# An antibody Fv against a Gemmataceae SHSP domain protein

An arginine projects from a short helix of the target, an SHSP domain-containing protein from Gemmataceae, among acidic side chains and exposed stretches of backbone. All structures and binding effects described here are computed estimates, untested by experiment.

Target: MTRNRRNPLGVFLHEVTAAGDEFAALCTRLAGQDAPAATFPINVWQDENAVFVEGDLPGVDRATLDVTVTGGDTLTIRAERPAATIAEGTAWLRRERAIGKFSRVLNLSTLVDAEKVEASYVNGVLKVTLPKVAAVKPRTVPIKAE

Starting Fv: VH: QVQLQESGPGLVAPSQSLSITCTVSGFSLVFGHINWVRQPPGKGLEWLGMIDFQGDTGYNSALKSRLSISKDNSKSQVFLKMNSLHTDDTARYYCARRLLRDLEYWGQGTTLTVSS VL: DIVLTQSPASLSASVGETVTITCRASGNLNKYVAWYQQKQGKSPQLLVYSASSLGDGVPSRFSGSGSGTQYSLKINSLQPEDFGSYYCQHGSSYALTFGGGTKLEIK

Modelled complex:
């Protein structure tokens, strides 16, 4: 199965686009195939020193939770929630929790230092702190000094 | 550019302990998962364990009693420790960054020889 | 405990041929399968993830397929740089498991 195109993969590296093929991809979707990555709720705020992101991702497999900064201004969050299994002889009556891949891509309005990002995932909540690069803020260095 | 580089003692006597350091650059350990994999000479790959971005660990069940993985985010370093070495532990040891369920970036590996 | 069995263990082929390597599992892998190439003296490189998705920069002559307990890596029109060892891998939560490997040699 190809990654067609182009789910709201957001970013991955080749978010392009379009979404692969073609009439075949359409047939695959009709047959109940790979769904595009789901989104999840986030809040984003900032102060003069950092950008802060907080997102709800309950029940994801933490070993699959990935946070990446690209180009200093693009934050990608990916994770996977495994499908629930139910016992033999039982039946689904309602199945509204999304499963599989989750993705969000955020274009930040300022440059951040990817090497100093902090992240935690506690109680199903992802928190990311992205320090801004010094070049974004005026220096107040006492230059003259010497 | 993501890079990982392993460094270790090279030669260690049996029954001693191993400590290998993985130094990373191009990403922050606060959002990277680091896995350790070894490969005995002429043989296949064996997963040893993982430390996730928050510092929680998981280990190969057959080796769990001898392994410890830790990290220092401020130094961009991940540490593999293995106790009670045997000659069968002779191998090339790799650290790798994991994305989802796959190892996308690998270090060059460092060779450990366990010999008297 | 999932066990992965690769076949064949070794394979000789000529440039231009098409080859298929298989990976069988002791239980359902749910397409959580990756394939790696390792050239002599080098670190492994990711070729395929999620059973059929190509890694970045991987030539389109590589393709992965499979579901359930059986997966395959196919290499069309072998090139000289394709010779080396190939490993399948399954990833559950934290744990990863590798197949025993397939050595692909040039004729």
């Amino acid at each position: 199965m190809t990654r067609n195109r182009r789910n709201p993969l957001g970013v991955f590296l080749h978010e392009v686009t379009a979404a692969g093929d073609e009439f075949a991809a359409l047939c695959t979707r009709l047959a109940g195939q790979d769904a595009p990555a789901a989104t999840f709720p986030i809040n984003v705020w900032q102060d003069e020193n950092a950008v802060f992101v907080e997102g709800d991702l309950p029940g994801v497999d933490r070993a699959t939770l990935d946070v990446t900064v690209t180009g200093g201004d693009t934050l990608t969050i990916r994770a996977e929630r495994p499908a629930a299994t139910i016992a033999e002889g039982t039946a689904w009556l309602r199945r509204e929790r999304a499963i599989g891949k989750f993705s969000r891509v955020l274009n930040l309005s300022t440059l951040v230092d990817a090497e100093k990002v902090e992240a935690s995932y506690v109680n199903g909540v992802l928190k990311v702190t992205l320090p801004k690069v010094a070049a974004v803020k005026p220096r107040t260095v006492p230059i003259k000094a010497e | 550019q993501v890079q990982l580089q392993e460094s270790g003692p090279g030669l260690v006597a049996p029954s001693q302990s191993l400590s290998i350091t993985c130094t990373v650059s191009g990403f922050s350990l606060v959002f990277g998962h680091i896995n350790w994999v070894r490969q005995p000479p002429g043989k296949g790959l064996e997963w040893l364990g993982m430390i996730d971005f928050q510092g929680d660990t998981g280990y190969n069940s057959a080796l769990k009693s001898r392994l410890s993985i830790s990290k220092d985010n401020s130094k961009s370093q991940v540490f593999l420790k293995m106790n009670s070495l045997h000659t069968d532990d002779t191998a090339r040891y790799y650290c790798a960054r994991r994305l989802l369920r796959d190892l996308e970036y690998w270090g060059q590996g460092t060779t450990l020889t366990v010999s008297s | 405990d999932i066990v992965l069995t690769q076949s064949p263990a070794s394979l000789s082929a000529s440039v231009g041929e098409t080859v298929t390597i298989t990976c069988r599992a002791s239980g359902n892998l749910n397409k959580y399968v990756a394939w790696y190439q390792q050239k002599q003296g080098k670190s492994p490189q990711l070729l395929v993830y999620s059973a059929s998705s190509l890694g970045d920069g991987v030539p389109s002559r590589f393709s992965g397929s499979g579901s359930g307990t059986q997966y395959s890596l196919k290499i069309n029109s072998l090139q000289p740089e394709d010779f080396g060892s190939y490993y399948c891998q399954h990833g559950s939560s934290y744990a990863l498991t590798f197949g025993g490997g397939t050595k692909l040699e040039i004729k």

Numbering runs sequentially along each chain, without an antibody scheme. Binder residues are labeled heavy or light; all others belong to the target.

That arginine, Arg62, began in salt bridges with heavy Asp52 and Asp56. CDR-H1 lay along Glu115 to Glu118, while CDR-H3 faced Asp61, Asp66 and Glu80.

## CDR-H3 and the acidic patch

The heavy L99Y/R101S mutant was predicted to leave the binder far less able to bind. Heavy Leu99 had rested against Asp66 and Arg78, and heavy Arg101 had formed salt bridges with Asp61 and Glu80. The mutant could not be placed reliably, so the lost charge is only a possible cause.

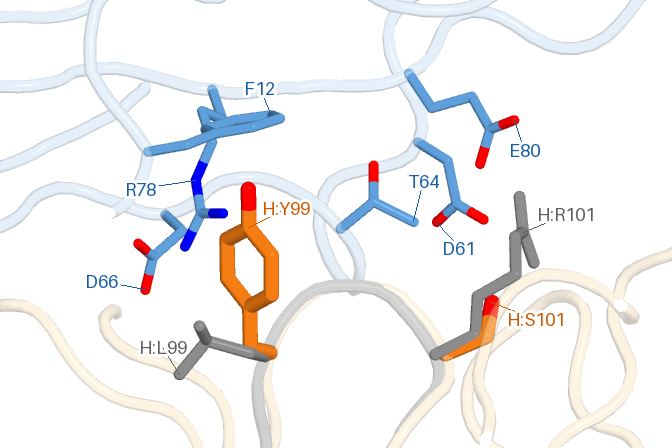
Heavy L99Y/R101S laid onto the earlier pose near Asp61, Asp66, Arg78 and Glu80, with old side chains gray, new ones orange and target residues blue. In every panel, a dashed line is a polar contact in that particular model; only those that persist from model to model count as bonds in the text.

When heavy L100M was introduced into the starting design, predicted binding improved. Leucine had touched Thr64, whereas methionine also reached Ala79 and Glu80, probably because its unbranched chain extends farther. This became the best design so far.

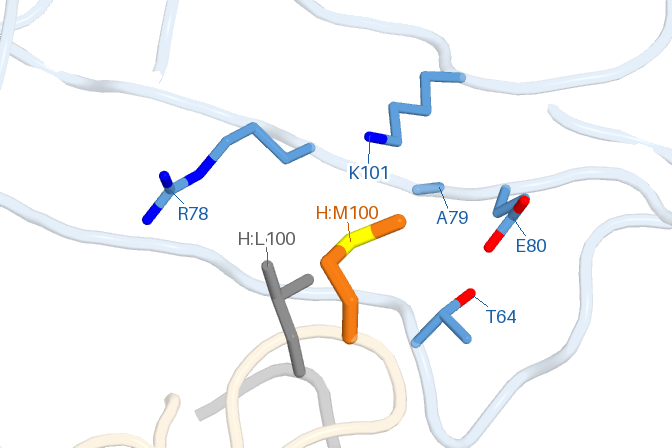
Heavy L100M beside Thr64, Ala79 and Glu80.

## CDR-H1 and CDR-H3 along the strands

The next mutant, heavy V30A with light L54A, was modeled as neither stronger nor weaker and was set aside. Heavy Ala30 only grazed Val117 and Glu118, where valine had nestled, and light position 54 made no lasting contact either way. The pose shifted, and new CDR-H1 hydrogen bonds may have offset the lost packing.

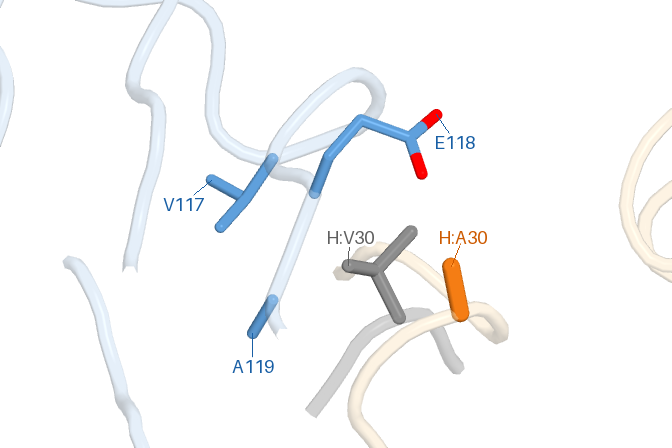
Heavy V30A beside Val117, Glu118 and Ala119.

Heavy V30S/L99R was predicted to strengthen binding, and both substitutions were kept. Heavy Ser30 hydrogen-bonded to the Val117 backbone, which valine's side chain cannot do. Heavy Arg99 turned a simple contact with Asp66 into a salt bridge, despite the like charge of nearby Arg78. Either substitution could account for the gain.

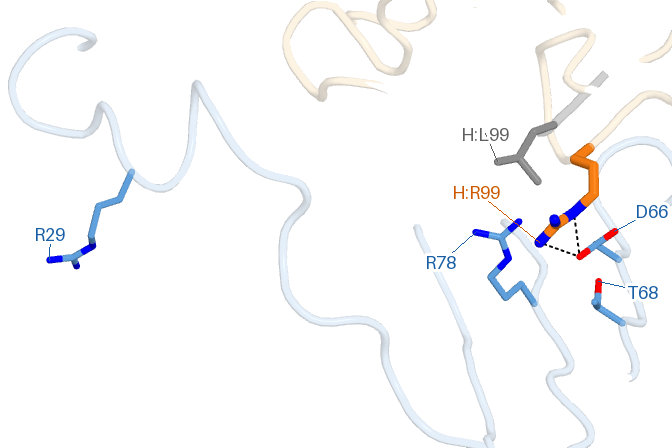
Heavy L99R among Asp66, Thr68 and Arg78.

With heavy R97Y, computed binding held steady, and the substitution was not kept. Tyrosine gave up a salt bridge to Asp66 and merely brushed that strand. Heavy Arg99, also paired with Asp66, may have made the bridge dispensable.

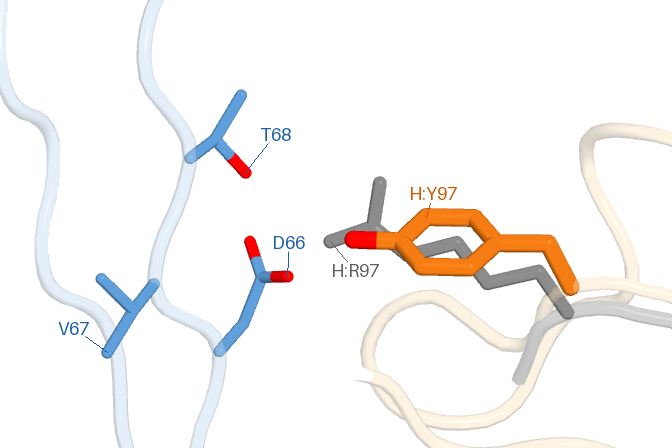
Heavy R97Y beside Asp66, Val67 and Thr68.

The reversion heavy M100L gave a weaker predicted binder than the best design so far. Leucine touched Thr64, Arg78 and Ala79 but fell short of Glu80, again suggesting that methionine's reach mattered.

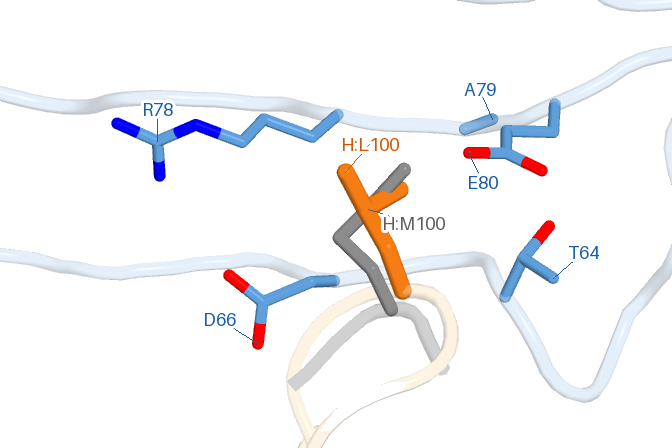
Heavy M100L among Thr64, Arg78, Ala79 and Glu80.

## CDR-H2 around Arg62

Heavy D52A was expected to leave the binder less able to bind. Alanine could not replace the salt bridge to Arg62, and heavy Phe53 and Asp56 also stopped packing against that arginine. The aspartate probably helped organize the loop around it.

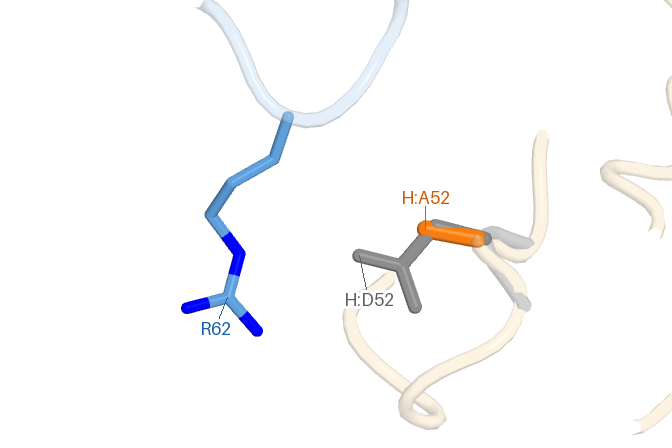
Heavy D52A facing Arg62.

When heavy F53W/M100N was introduced, predicted binding fell sharply. Tryptophan kept most of phenylalanine's contacts but lost Ala119, and neighboring heavy Gln54 no longer lay against Ser120 and Tyr121. Asparagine hydrogen-bonded to Glu80 but let go of Arg78 and Ala79. Poorer packing at either position could explain the fall.

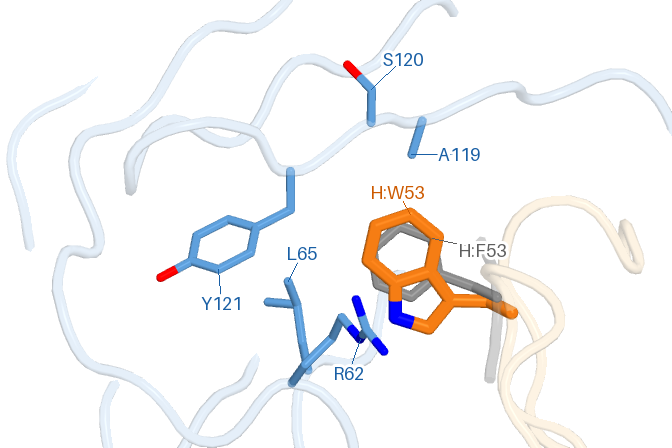
Heavy F53W among Arg62, Leu65, Ala119, Ser120 and Tyr121.

## The light framework and heavy CDRs

The light Y49F mutant was modeled as neither stronger nor weaker and was not adopted. Neither ring made a persistent target contact at this framework position, so the hydroxyl apparently contributed little.

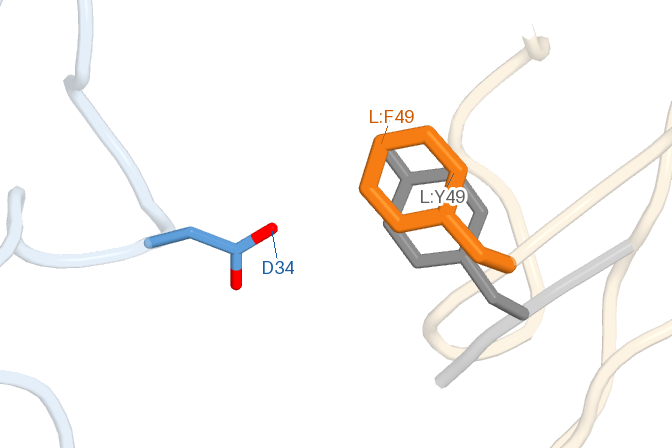
Light Y49F near Asp34.

Heavy R97H was predicted to leave binding about the same, so arginine stayed. Histidine lost the Asp66 salt bridge and made no lasting contact of its own. As with tyrosine, the bridge seemed expendable with heavy Arg99 present.

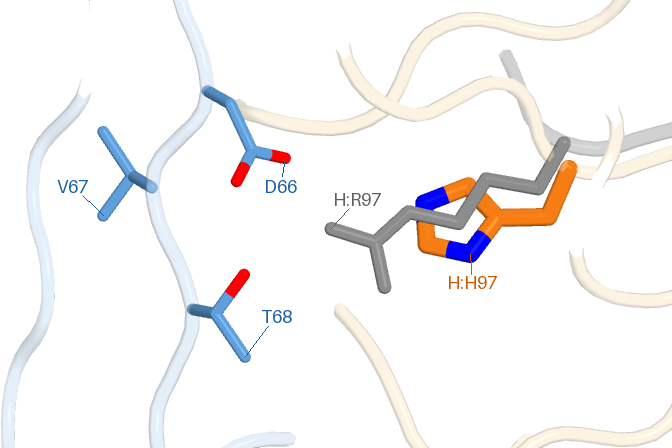
Heavy R97H near Asp66, Val67 and Thr68.

With heavy Q54F, computed binding declined steeply. Phenylalanine touched Arg62 and Leu65 as well as Ser120 and Tyr121, but could not make glutamine's hydrogen bond to the Tyr121 backbone. Added nonpolar contact was apparently a poor trade for satisfying that backbone.

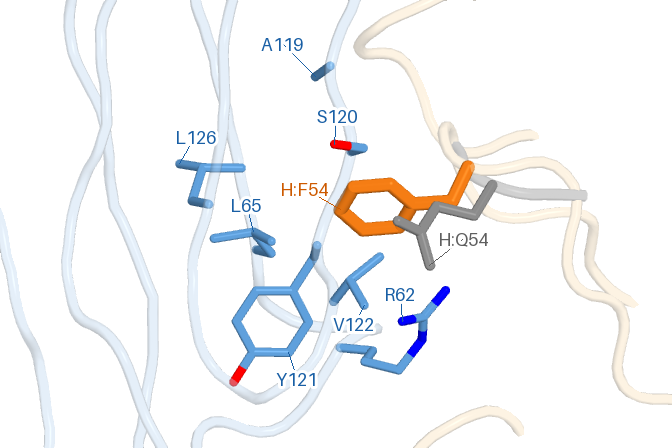
Heavy Q54F among Arg62, Leu65, Ser120 and Tyr121.

The light S52A/Y94E mutant was a far weaker predicted binder. Light Ser52 had only skimmed Gly32, whereas light Tyr94 had covered Ala63, and neither replacement held a contact. The hydrogen bond from light Ser93 to Asp61 also vanished. Swapping a ring for a negative charge near an acidic patch was the likelier cause, though it was not tried alone.

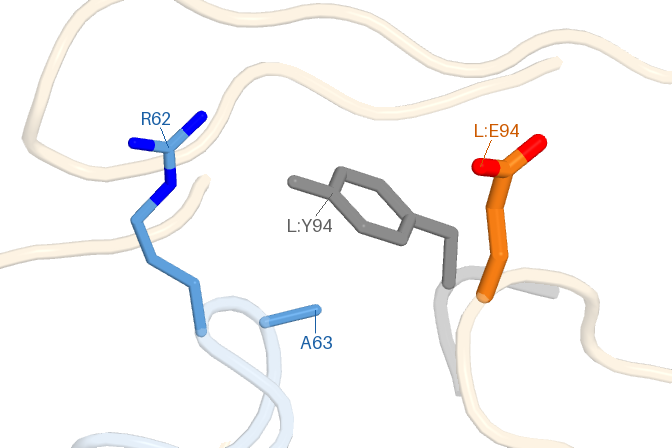
Light Y94E beside Arg62 and Ala63.

## CDR-H1, CDR-H2 and CDR-L3 around the site

Heavy S28I/S30W was expected to weaken binding. The serines had hydrogen-bonded to the Val117 backbone, whereas their bulky replacements made only glancing contacts. The backbone bond from heavy Gly26 to Glu115 was lost too, suggesting that the loop could no longer lie close.

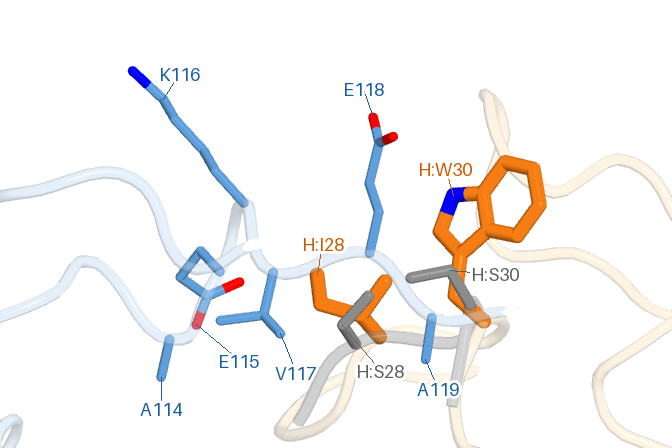
Heavy S28I/S30W along Ala114, Glu115, Val117 and Ala119.

When heavy G26L/F53H was introduced, predicted binding declined. Heavy Leu26 preserved the backbone bond to Glu115, but heavy His53 touched only Arg62, abandoning Leu65 and Ala119 to Tyr121. The smaller, more polar ring probably filled this surface poorly, although heavy Arg99 also lost its Asp66 bridge.

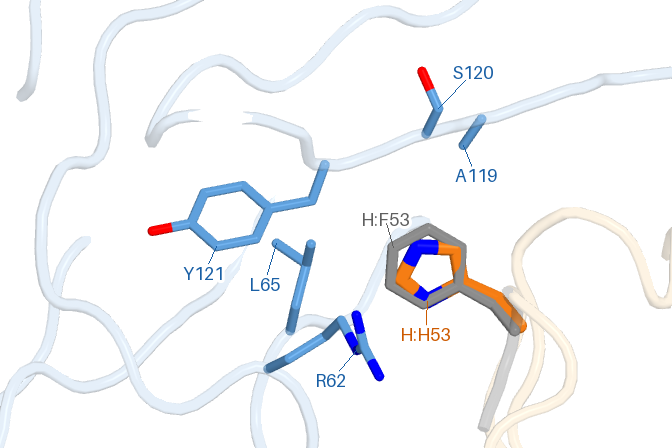
Heavy F53H among Arg62, Leu65, Ala119, Ser120 and Tyr121.

The light S93I mutant was modeled as the weaker binder. Isoleucine set a nonpolar group against Asp61, where serine had offered a hydrogen bond, probably leaving the carboxylate less well satisfied. The bridge from heavy Arg99 to Asp66 disappeared here as well.

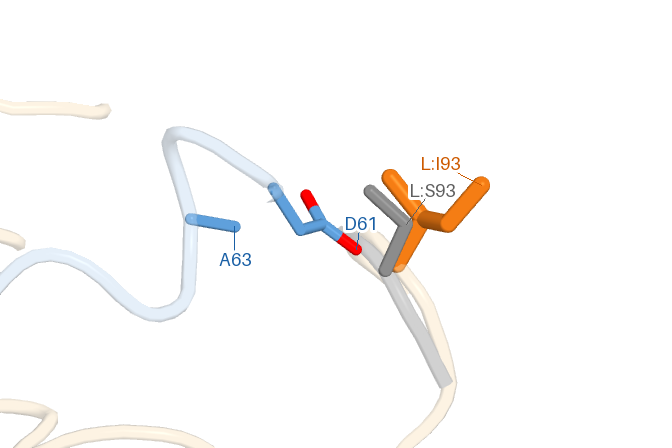
Light S93I beside Asp61 and Ala63.

Heavy F31I was predicted to leave the binder better able to bind, and was carried forward. Isoleucine retained phenylalanine's contacts with Val67 and Val117 and added Glu118 and Ala119, suggesting that a compact, branched side chain fitted more snugly. The gain came even though heavy Arg97 lost its Asp66 bridge.

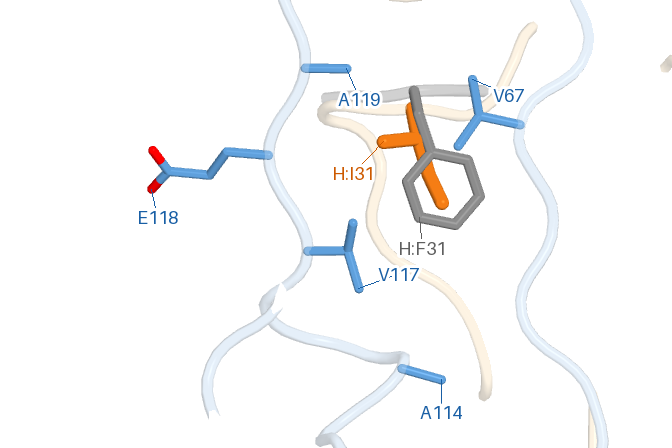
Heavy F31I among Val67, Val117, Glu118 and Ala119.

With heavy F27L/I31R added to that design, computed binding dropped. Heavy Leu27 lost phenylalanine's faint contacts with Ala114 and Glu115. Heavy Arg31 hydrogen-bonded to the Val67 and Ala114 backbones but left Glu118 and Ala119, while heavy Gly26 and Ser28 lost backbone bonds. The new polar contacts apparently did not repay the disturbance to the loop.

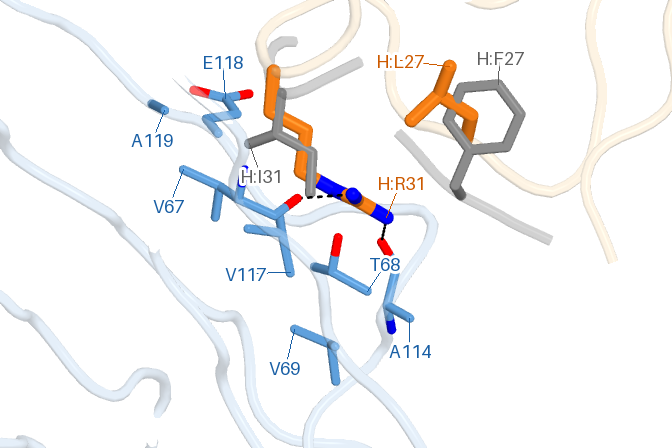
Heavy F27L/I31R near Val67, Ala114, Val117, Glu118 and Ala119.

## The whole interface

The best design overall carried heavy V30S/F31I/L99R/L100M and an unchanged light chain. It was predicted to bind far better than the starting Fv, with a confidently modeled interface.

Final Fv: VH: QVQLQESGPGLVAPSQSLSITCTVSGFSLSIGHINWVRQPPGKGLEWLGMIDFQGDTGYNSALKSRLSISKDNSKSQVFLKMNSLHTDDTARYYCARRRMRDLEYWGQGTTLTVSS VL: DIVLTQSPASLSASVGETVTITCRASGNLNKYVAWYQQKQGKSPQLLVYSASSLGDGVPSRFSGSGSGTQYSLKINSLQPEDFGSYYCQHGSSYALTFGGGTKLEIK

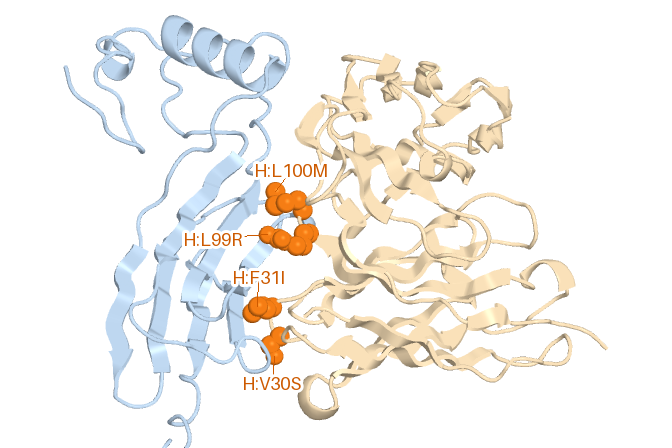
The final complex, with the target pale blue, the binder pale orange and side chains that differ from the start as orange spheres.

Around Arg62, the predictions favored aspartate at heavy 52, phenylalanine at heavy 53 against Leu65 and Ala119 to Tyr121, and glutamine at heavy 54 to bond with the Tyr121 backbone. Along Ala114 to Ala119, they favored small polar residues at heavy 28 and 30, with a compact hydrophobic isoleucine at heavy 31.

At the acidic patch, the preferred design placed arginines at heavy 99 and 101 against Asp66 and Glu80, with methionine at heavy 100 spanning Thr64 to Glu80. Light Ser93 supplied a hydrogen bond to Asp61, and light Tyr94 covered Ala63. Heavy 97 and light 49 tolerated the substitutions tried.

The predictions disfavored removing the Asp52 charge from the heavy chain and putting nonpolar side chains in place of the hydrogen-bonding heavy Gln54 or light Ser93. Less certainly, because the substitutions came in pairs, they also argued against bulk at heavy 28 and 30, losing the charge at heavy 101, and an acid at light 94.